# Designing a minibinder for Transthyretin-like protein 1

The target is Transthyretin-like protein 1 from Caenorhabditis elegans.

Target sequence: GKIGRLQSVAVSGQLNCLGKPAVGVRIDLMESDNNGEETGIIDDNDFMGYTYTDSAGFFNMSGSEVEISGIEPYVNIFHKCNDGLSPCQRQLRVDIPKSATASGPAPNETFSIGTLELSSRKVIGERRSCAYRNLTQTS

Starting binder: MEEEEKLKKKFLKKIKELFKEYGLEELFNKYYDDLVDMVYDEMDDVDPEEFLKLMKEFLEEIKEKLKKQ

Structure prediction before any mutation:
């Protein structure tokens, strides 16, 4: 049988790079399992799904998970906006408030993180990640 | 810590040698300050060997693009 209760969250936003839509940006929807320190590559947090921003820099996604306690969702945004010569991406974490979560498989409302400009450097909540790399379009 | 700084200095040197290996040392010099900032301030959570592996792939892609010039 199931242990815990089914909970869900939906999140949307628009991402810009230097004032223009940040297209094709990878977004991971995550859930924090506990309160331990963030350990980068080795992470006990649950992965709930992913998407990419569209031609307008927009994304919209949702996910669900069975948890005993309330879920603690967040997104990781992986991008190379205003970035130098690096194969690894900037990873920006944006927390989703617990008030945006819902019981059951689908939330009634989508939480918006608003419009974010990704170009700033040394951002609190950002780190370097090699989990995803941009593939060249040339063949 | 003096030991941590030595490790970052060695890491930066390995990156420089990779650029030289691919004939891209001018590009390394052009972006030197950005690469130093990245190594010293932004890579605490990144495995250096994984990064170097990915940097090789990245430099291969750059070199291929330049050959089409």
């Amino acid at each position: 049988g199931k242990i815990g209760r089914l909970q869900s969250v939906a999140v949307s936003g628009q991402l810009n790079c230097l004032g223009k839509p940040a297209v094709g940006v990878r977004i991971d929807l995550m859930e924090s399992d506990n309160n331990g320190e963030e350990t980068g590559i080795i992470d006990d947090n649950d992965f709930m799904g992913y998407t990419y921003t569209d031609s307008a820099g927009f994304f919209n996604m949702s996910g669900s998970e069975v948890e005993i306690s309330g879920i603690e969702p967040y997104v990781n945004i992986f991008h190379k906006c205003n970035d130098g010569l690096s194969p690894c991406q900037r990873q920006l974490r944006v927390d989703i408030p617990k008030s945006a979560t819902a019981s059951g498989p689908a939330p009634n409302e989508t939480f918006s993180i608003g419009t974010l400009e990704l170009s700033s450097r040394k951002v609190i909540g950002e780190r370097r990640s090699c989990a995803y790399r941009n593939l060249t379009q040339t063949s | 810590m003096e030991e941590e700084e030595k490790l970052k200095k060695k890491f930066l040197k390995k990156i420089k040698e990779l650029f030289k290996e691919y004939g891209l040392e001018e590009l390394f010099n052009k972006y030197y300050d950005d690469l130093v900032d990245m190594v010293y301030d932004e890579m605490d959570d990144v495995d250096p060997e994984e990064f170097l592996k990915l940097m090789k792939e990245f430099l291969e892609e750059i070199k291929e693009k330049l050959k089409k010039q």

Every structure and binding outcome here is computed, and none comes from an experiment.

## Binder helices 2 and 3

Problem: Should we worry that L35→Y harms binding?

Solution: Yes, binding is predicted to worsen. Neither the starting binder nor this helix 2 variant docks reliably, so contacts cannot explain why. The starting binder remains the current lead.

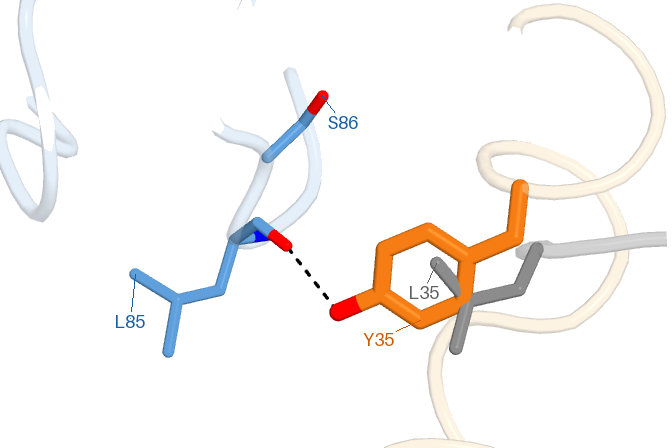
L35→Y, with the old side chain gray, the new one orange and target L85 and S86 blue. Here and below, any dashes link polar atoms that lie close in one sampled model; the discussion ignores those that don't recur across predictions.

Problem: Does L35→Y/F58→M/I62→L change the binder's hold on the target?

Solution: Yes, it is predicted to hold better and becomes the current lead. A defined pose emerges, with binder Y35 touching target L85 and hydrogen bonding to its backbone. From helix 3, M58 lies against target loop residues L85, S86 and P87, while L62 also meets L85. This variant alone cannot show which substitution matters.

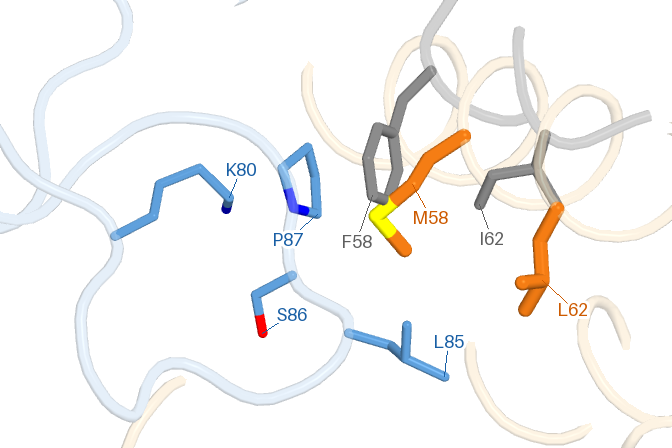
F58→M/I62→L, with target K80, L85, S86 and P87.

Problem: Would Y35→L/L54→Y/M55→Q bind less well than the current lead?

Solution: No, it is expected to bind about as well. Binder L35 loses the tyrosine's hydrogen bond to the backbone of target L85, but binder Q55 supplies one, perhaps compensating. Y54 keeps the leucine's contacts with target P87 and R133 and adds C130. The substitutions are not kept.

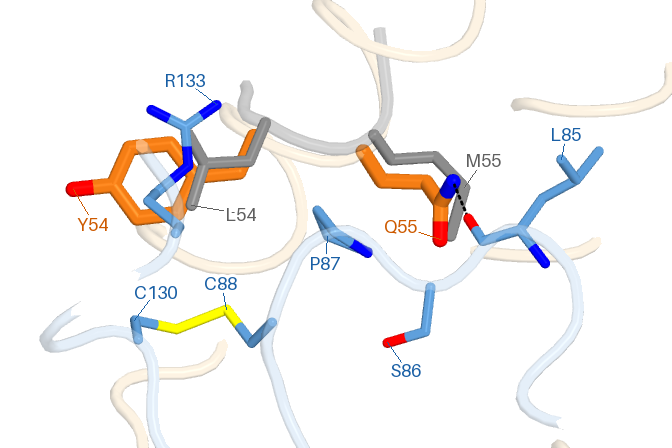
L54→Y/M55→Q, with target L85, P87, C130 and R133.

Problem: What happens to binding with D34→W?

Solution: Predicted binding is roughly unchanged, and the current lead stays. This helix 2 position trades a salt bridge with target R121 for packing against N82, D83, G84 and R121. Binder D37 switches its salt bridge from target K122 to R121, and the gains and losses may cancel.

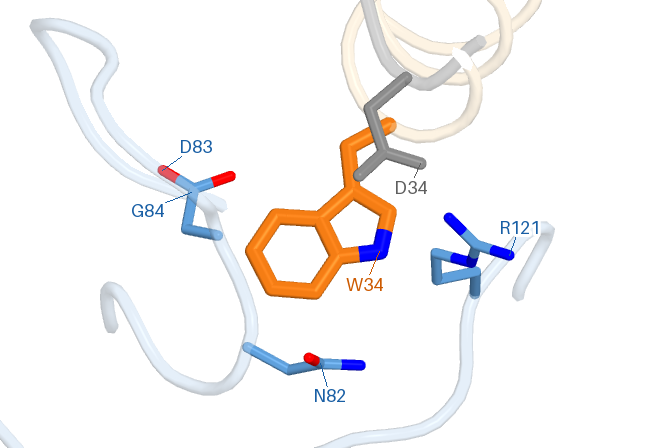
D34→W, with target N82, D83, G84 and R121.

Problem: Is there reason to fear that D34→I/V46→N/M58→W damages binding?

Solution: No, modelled binding stays about level, though the pose shifts. I34 touches target D83 in place of the R121 salt bridge. In the binder's loop, N46 gives up the valine's contacts with target R128 and C130 and only grazes R127. W58 still covers target L85 through P87 and also reaches T138. Nothing is carried forward.

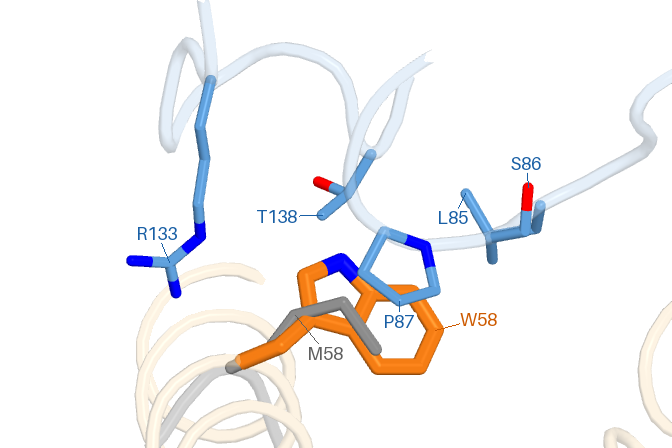
M58→W, with the old binder overlaid on the new pose and target L85, S86, P87 and T138.

Problem: With Y35→L alone, does the binder hold on any differently?

Solution: Not really, the prediction is much the same. Leucine loses the backbone hydrogen bond to target L85 and hardly reaches that residue, so the bond appears dispensable in this design. The current lead keeps Y35.

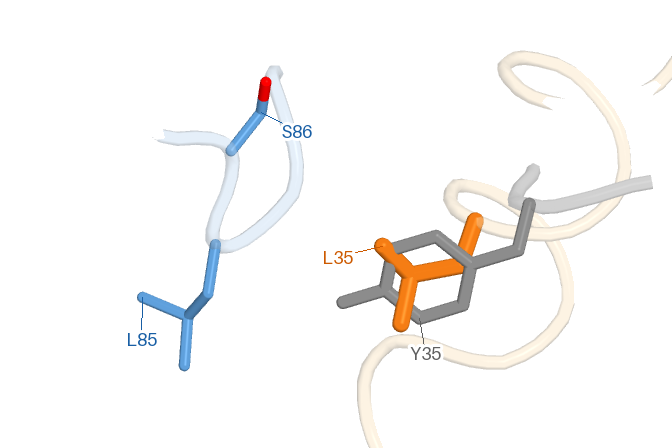
Y35→L, with target L85 and S86.

Problem: Would M38→W bind more weakly than the current lead?

Solution: Yes, weaker binding is predicted. On helix 2, M38 rests against target R128. Tryptophan keeps that contact and adds S86, but binder F19 and Y35 stop packing against target L85. The larger ring may disturb the neighbouring fit, and M38 stays.

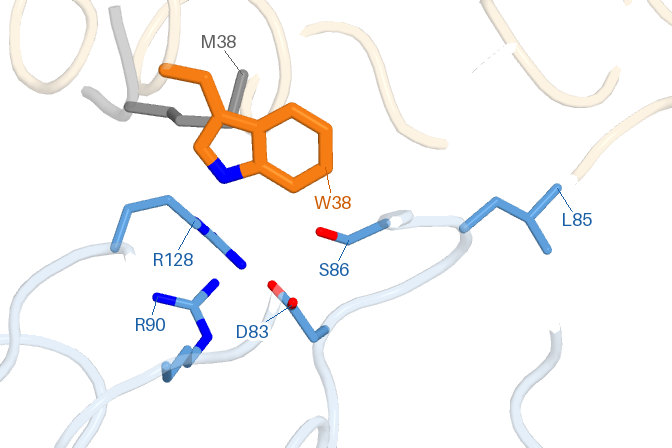
M38→W, with target L85, S86 and R128.

Problem: What does M58→Y do to binding?

Solution: Computed binding gets weaker. Methionine fits against target L85, S86 and P87, whereas the tyrosine variant finds no dependable pose and is dropped. A flexible chain may follow this loop more easily than a rigid ring.

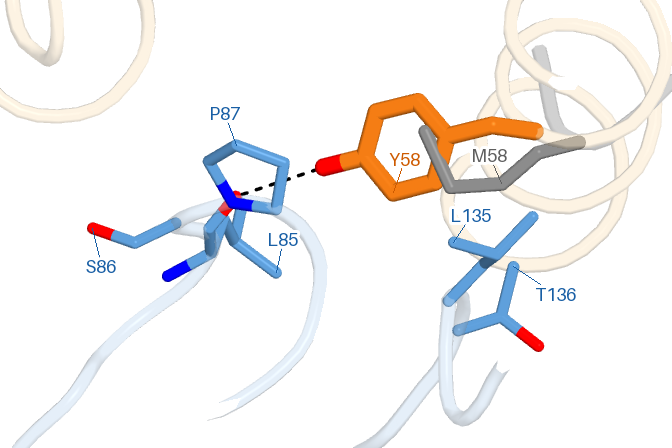
M58→Y, with the old binder overlaid on the new pose and target L85, S86, P87 and L135.

Problem: Should we be concerned about restoring the starting residue with M58→F?

Solution: Yes, binding is expected to suffer, and the defined pose against target L85 through P87 disappears. This reversal shows that M58, which stays, contributes to the earlier gain. Since phenylalanine also fares poorly, tyrosine's hydroxyl is unlikely to be the whole problem. Tryptophan is tolerated here, but in a variant with other substitutions and a shifted pose.

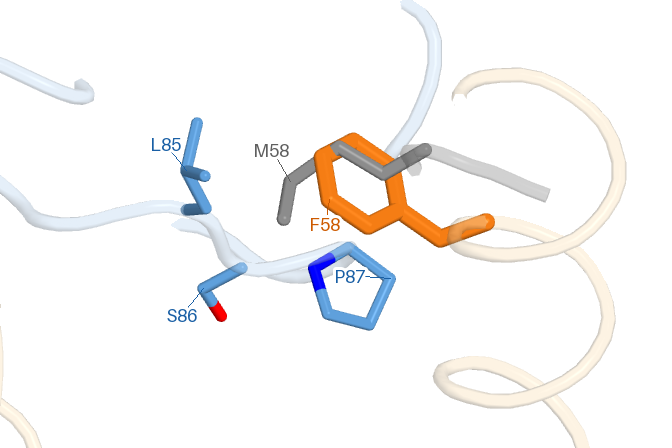
M58→F, with target L85, S86 and P87.

Problem: Does swapping in Y35→W alter the binder's grip?

Solution: Yes, the predicted grip loosens, so Y35 stays. Tyrosine contacts target L85, while tryptophan leaves the binder without a reliable placement. Given that leucine is tolerated in this same design, the double ring may be too bulky.

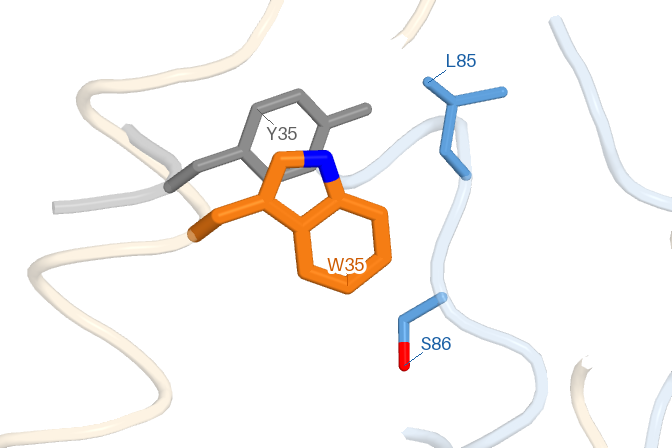
Y35→W, with target L85 and S86.

## Along the target loop from N82 to P87

Problem: Would D34→I alone bind less well than the current lead?

Solution: No, it is predicted to bind far better and becomes the current lead. Isoleucine gives up the salt bridge with target R121 and nestles against N82 and D83. Removing a negative charge near D83 may help, but tryptophan does that without benefit, so shape probably matters too. The result suggests that V46→N or M58→W offsets this gain in the earlier combination.

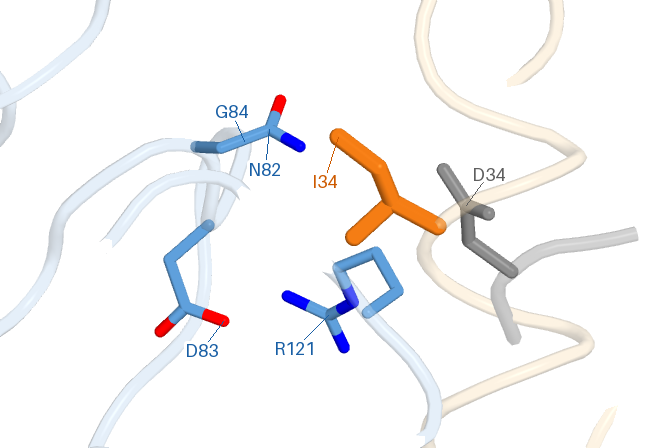
D34→I, with target N82, D83, G84 and R121.

Problem: How does binding respond to I34→E/Y35→L/D45→M?

Solution: It becomes far weaker in the prediction, and the variant is dropped. With no trustworthy pose, it no longer shows I34's packing against target N82 and D83, Y35's bond to target L85 or D45's salt bridge with target R127. Returning an acid to position 34 is a plausible cause, but it is not tested alone.

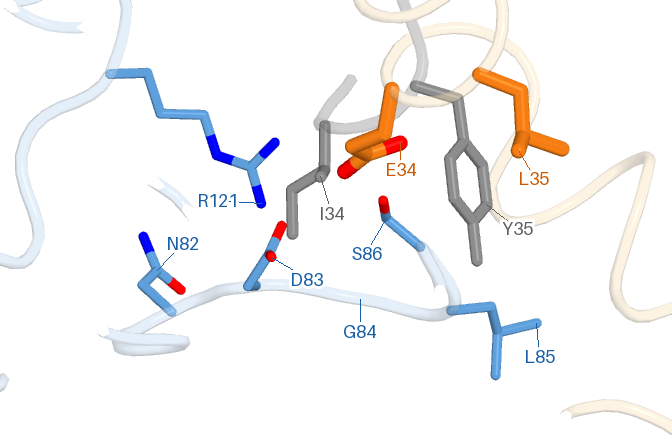
I34→E/Y35→L, with target N82, D83, L85 and R121.

Problem: Is Y35→F/F51→I/M55→T a risk to binding?

Solution: Yes, modelled binding worsens, and the current lead stands. F35 touches target L85 and S86 but lacks the hydroxyl for a hydrogen bond. On helix 3, I51 keeps target P87 but loses R128, while T55 loses target S86 and only brushes P87. Thinner packing around the proline may contribute.

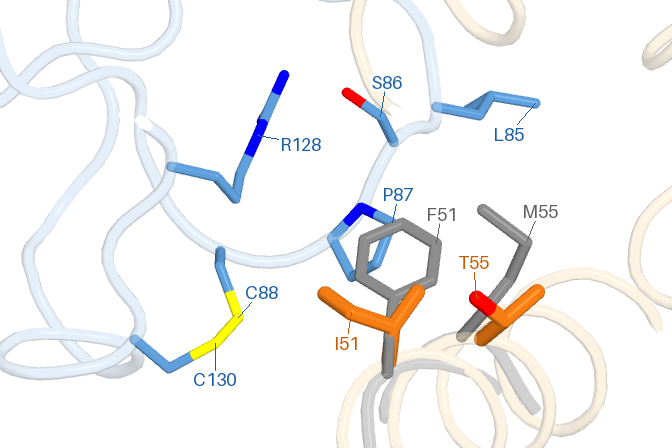
F51→I/M55→T, with target S86, P87 and R128.

Problem: Does Y31→E make a difference to the binder's hold?

Solution: Yes, it is predicted to hold slightly better and becomes the current lead. On helix 2, tyrosine lies against target G84 and L85. Glutamate keeps the G84 contact and hydrogen bonds to the L85 backbone. Exposed loop backbone can suit a polar partner, which may explain the small gain.

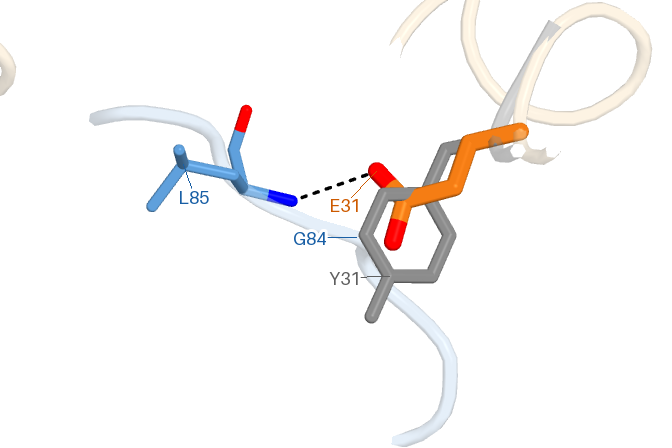
Y31→E, with target G84 and L85.

Problem: Would M55→L bind less tightly than the current lead?

Solution: Probably, according to the prediction, so M55 stays. Both side chains touch target P87, so the local contact does not explain the difference. Elsewhere, binder E31 loses target G84, and binder D37 loses its salt bridge with target R121.

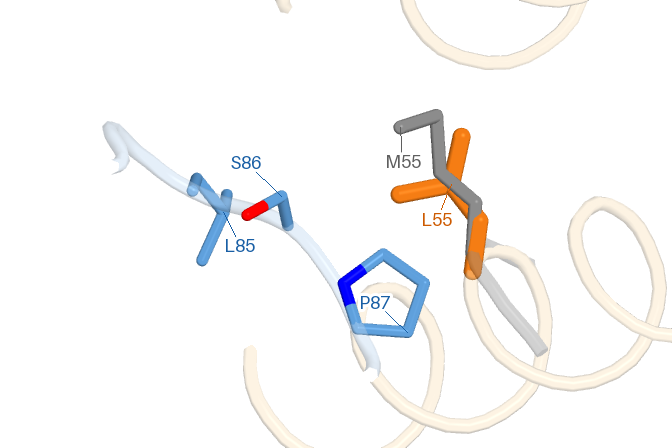
M55→L, with target L85, S86 and P87.

## Around target R121, R128 and R133

Problem: What happens to binding if we choose F19→L/E42→Q/M55→F?

Solution: Little changes in predicted binding, and the variant is not adopted. Q42 removes a negative charge near target D83 and E126 but sacrifices salt bridges with R121 and R128, while keeping the backbone hydrogen bond to R128. On helix 1, L19 largely loses target L85, while binder F55 adds target S86. These effects may balance.

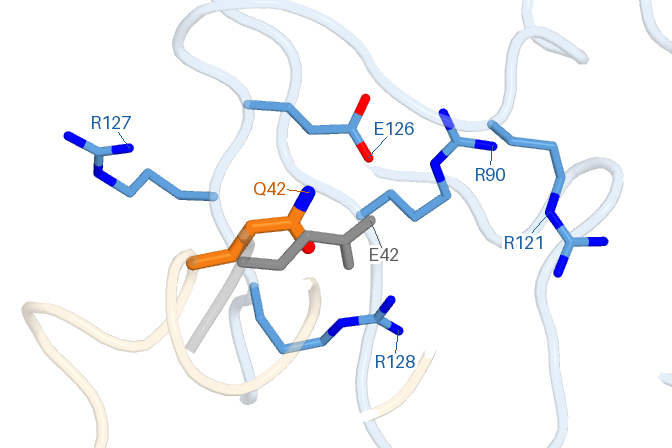
E42→Q, with target R121, E126, R127 and R128.

Problem: Should we worry that L54→V undermines binding?

Solution: Yes, binding is predicted to be far worse, so L54 stays. Leucine spans target P87, C130 and R133, whereas valine exchanges C130 for C88. Binder F19 also loses target L85, and binder D37 stops packing against target R121 and K122. The shorter side chain may seat helix 3 differently, and valine generally favors helices less.

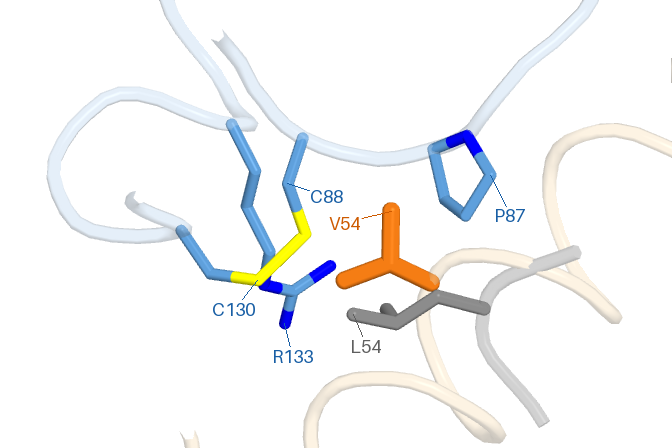
L54→V, with target P87, C88, C130 and R133.

Problem: Does the binder hold the target differently with D37→W?

Solution: Its predicted hold is probably weaker, and D37 stays. Tryptophan spreads across target R90, R121, K122 and E126 but cannot make the aspartate's salt bridge with R121. Binder E42 loses its bridge to that arginine too. Added packing may not repay the lost charge pairing.

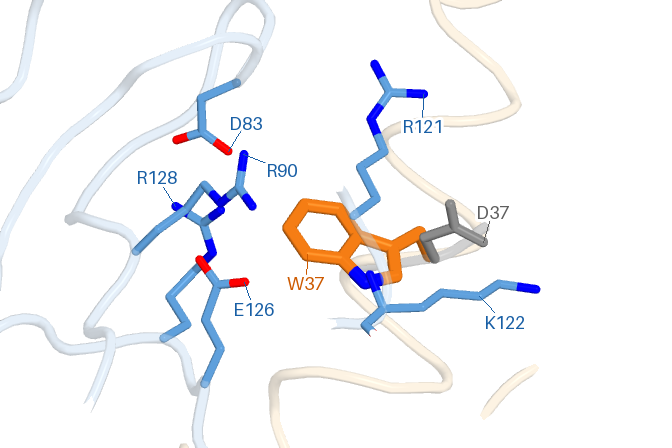
D37→W, with target R90, R121, K122 and E126.

Problem: Would I34→H/M38→D/E42→Y bind less well than the current lead?

Solution: Yes, computed binding is far weaker. H34 adds a hydrogen bond to the backbone of target G84, and D38 replaces packing against target S86 and R128 with a salt bridge to R128. Y42 hydrogen bonds to target E126 but loses the glutamate's salt bridges and its backbone bond to R128. Binder F19 and L27 also leave target L85. The new polar contacts seem a poor trade, though no single substitution can be blamed.

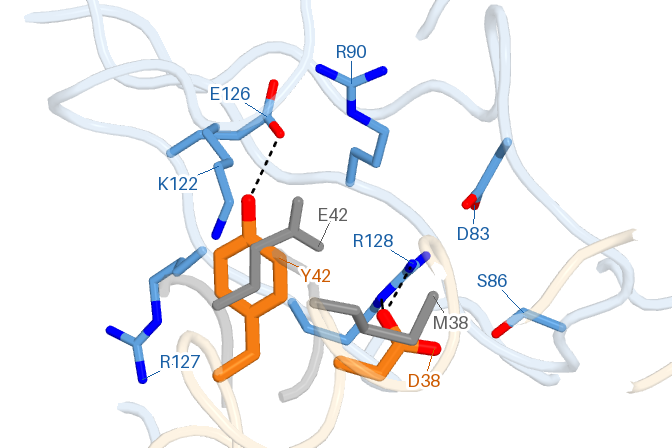
M38→D/E42→Y, with target S86, E126, R127 and R128.

## The whole interface

The best design carries Y31→E/D34→I/L35→Y/F58→M/I62→L. It is predicted to bind far better than the start, with moderate confidence in the modelled interface.

Final binder: MEEEEKLKKKFLKKIKELFKEYGLEELFNKEYDIYVDMVYDEMDDVDPEEFLKLMKEMLEELKEKLKKQ

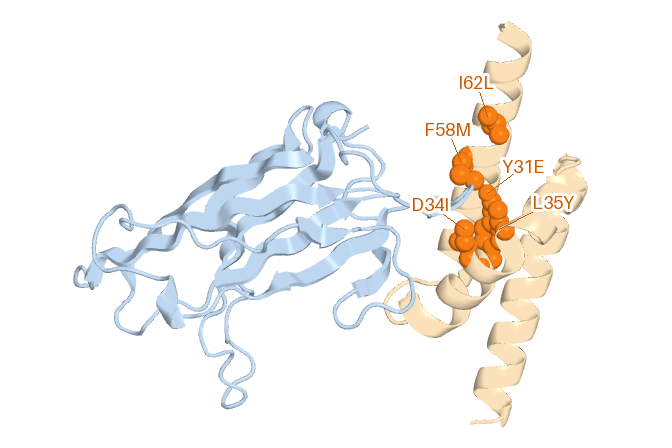
The final complex, with the target pale blue, the binder pale orange and side chains that differ from the start as orange spheres.

The predictions favor a binder that surrounds target L85 and P87 with hydrophobic side chains. Binder F19, L27, L59 and L62 meet the leucine, F51, L54 and M55 meet the proline, and M58 spans both. The clearest preferences are flexible methionine at 58, leucine at 54 and compact, nonpolar isoleucine at 34 beside target D83. Glutamate at 31 adds a little, perhaps through its bond to the loop backbone, while position 35 accepts tyrosine or leucine.

Near target R121, R127 and R128, the predictions favor keeping binder M38 for packing and probably D37 for charge pairing. Binder E42 and D45 also form salt bridges, although neither is tested alone. They argue against phenylalanine or tyrosine at 58, tryptophan at 35 or 38, valine at 54, and probably tryptophan at 37 or leucine at 55.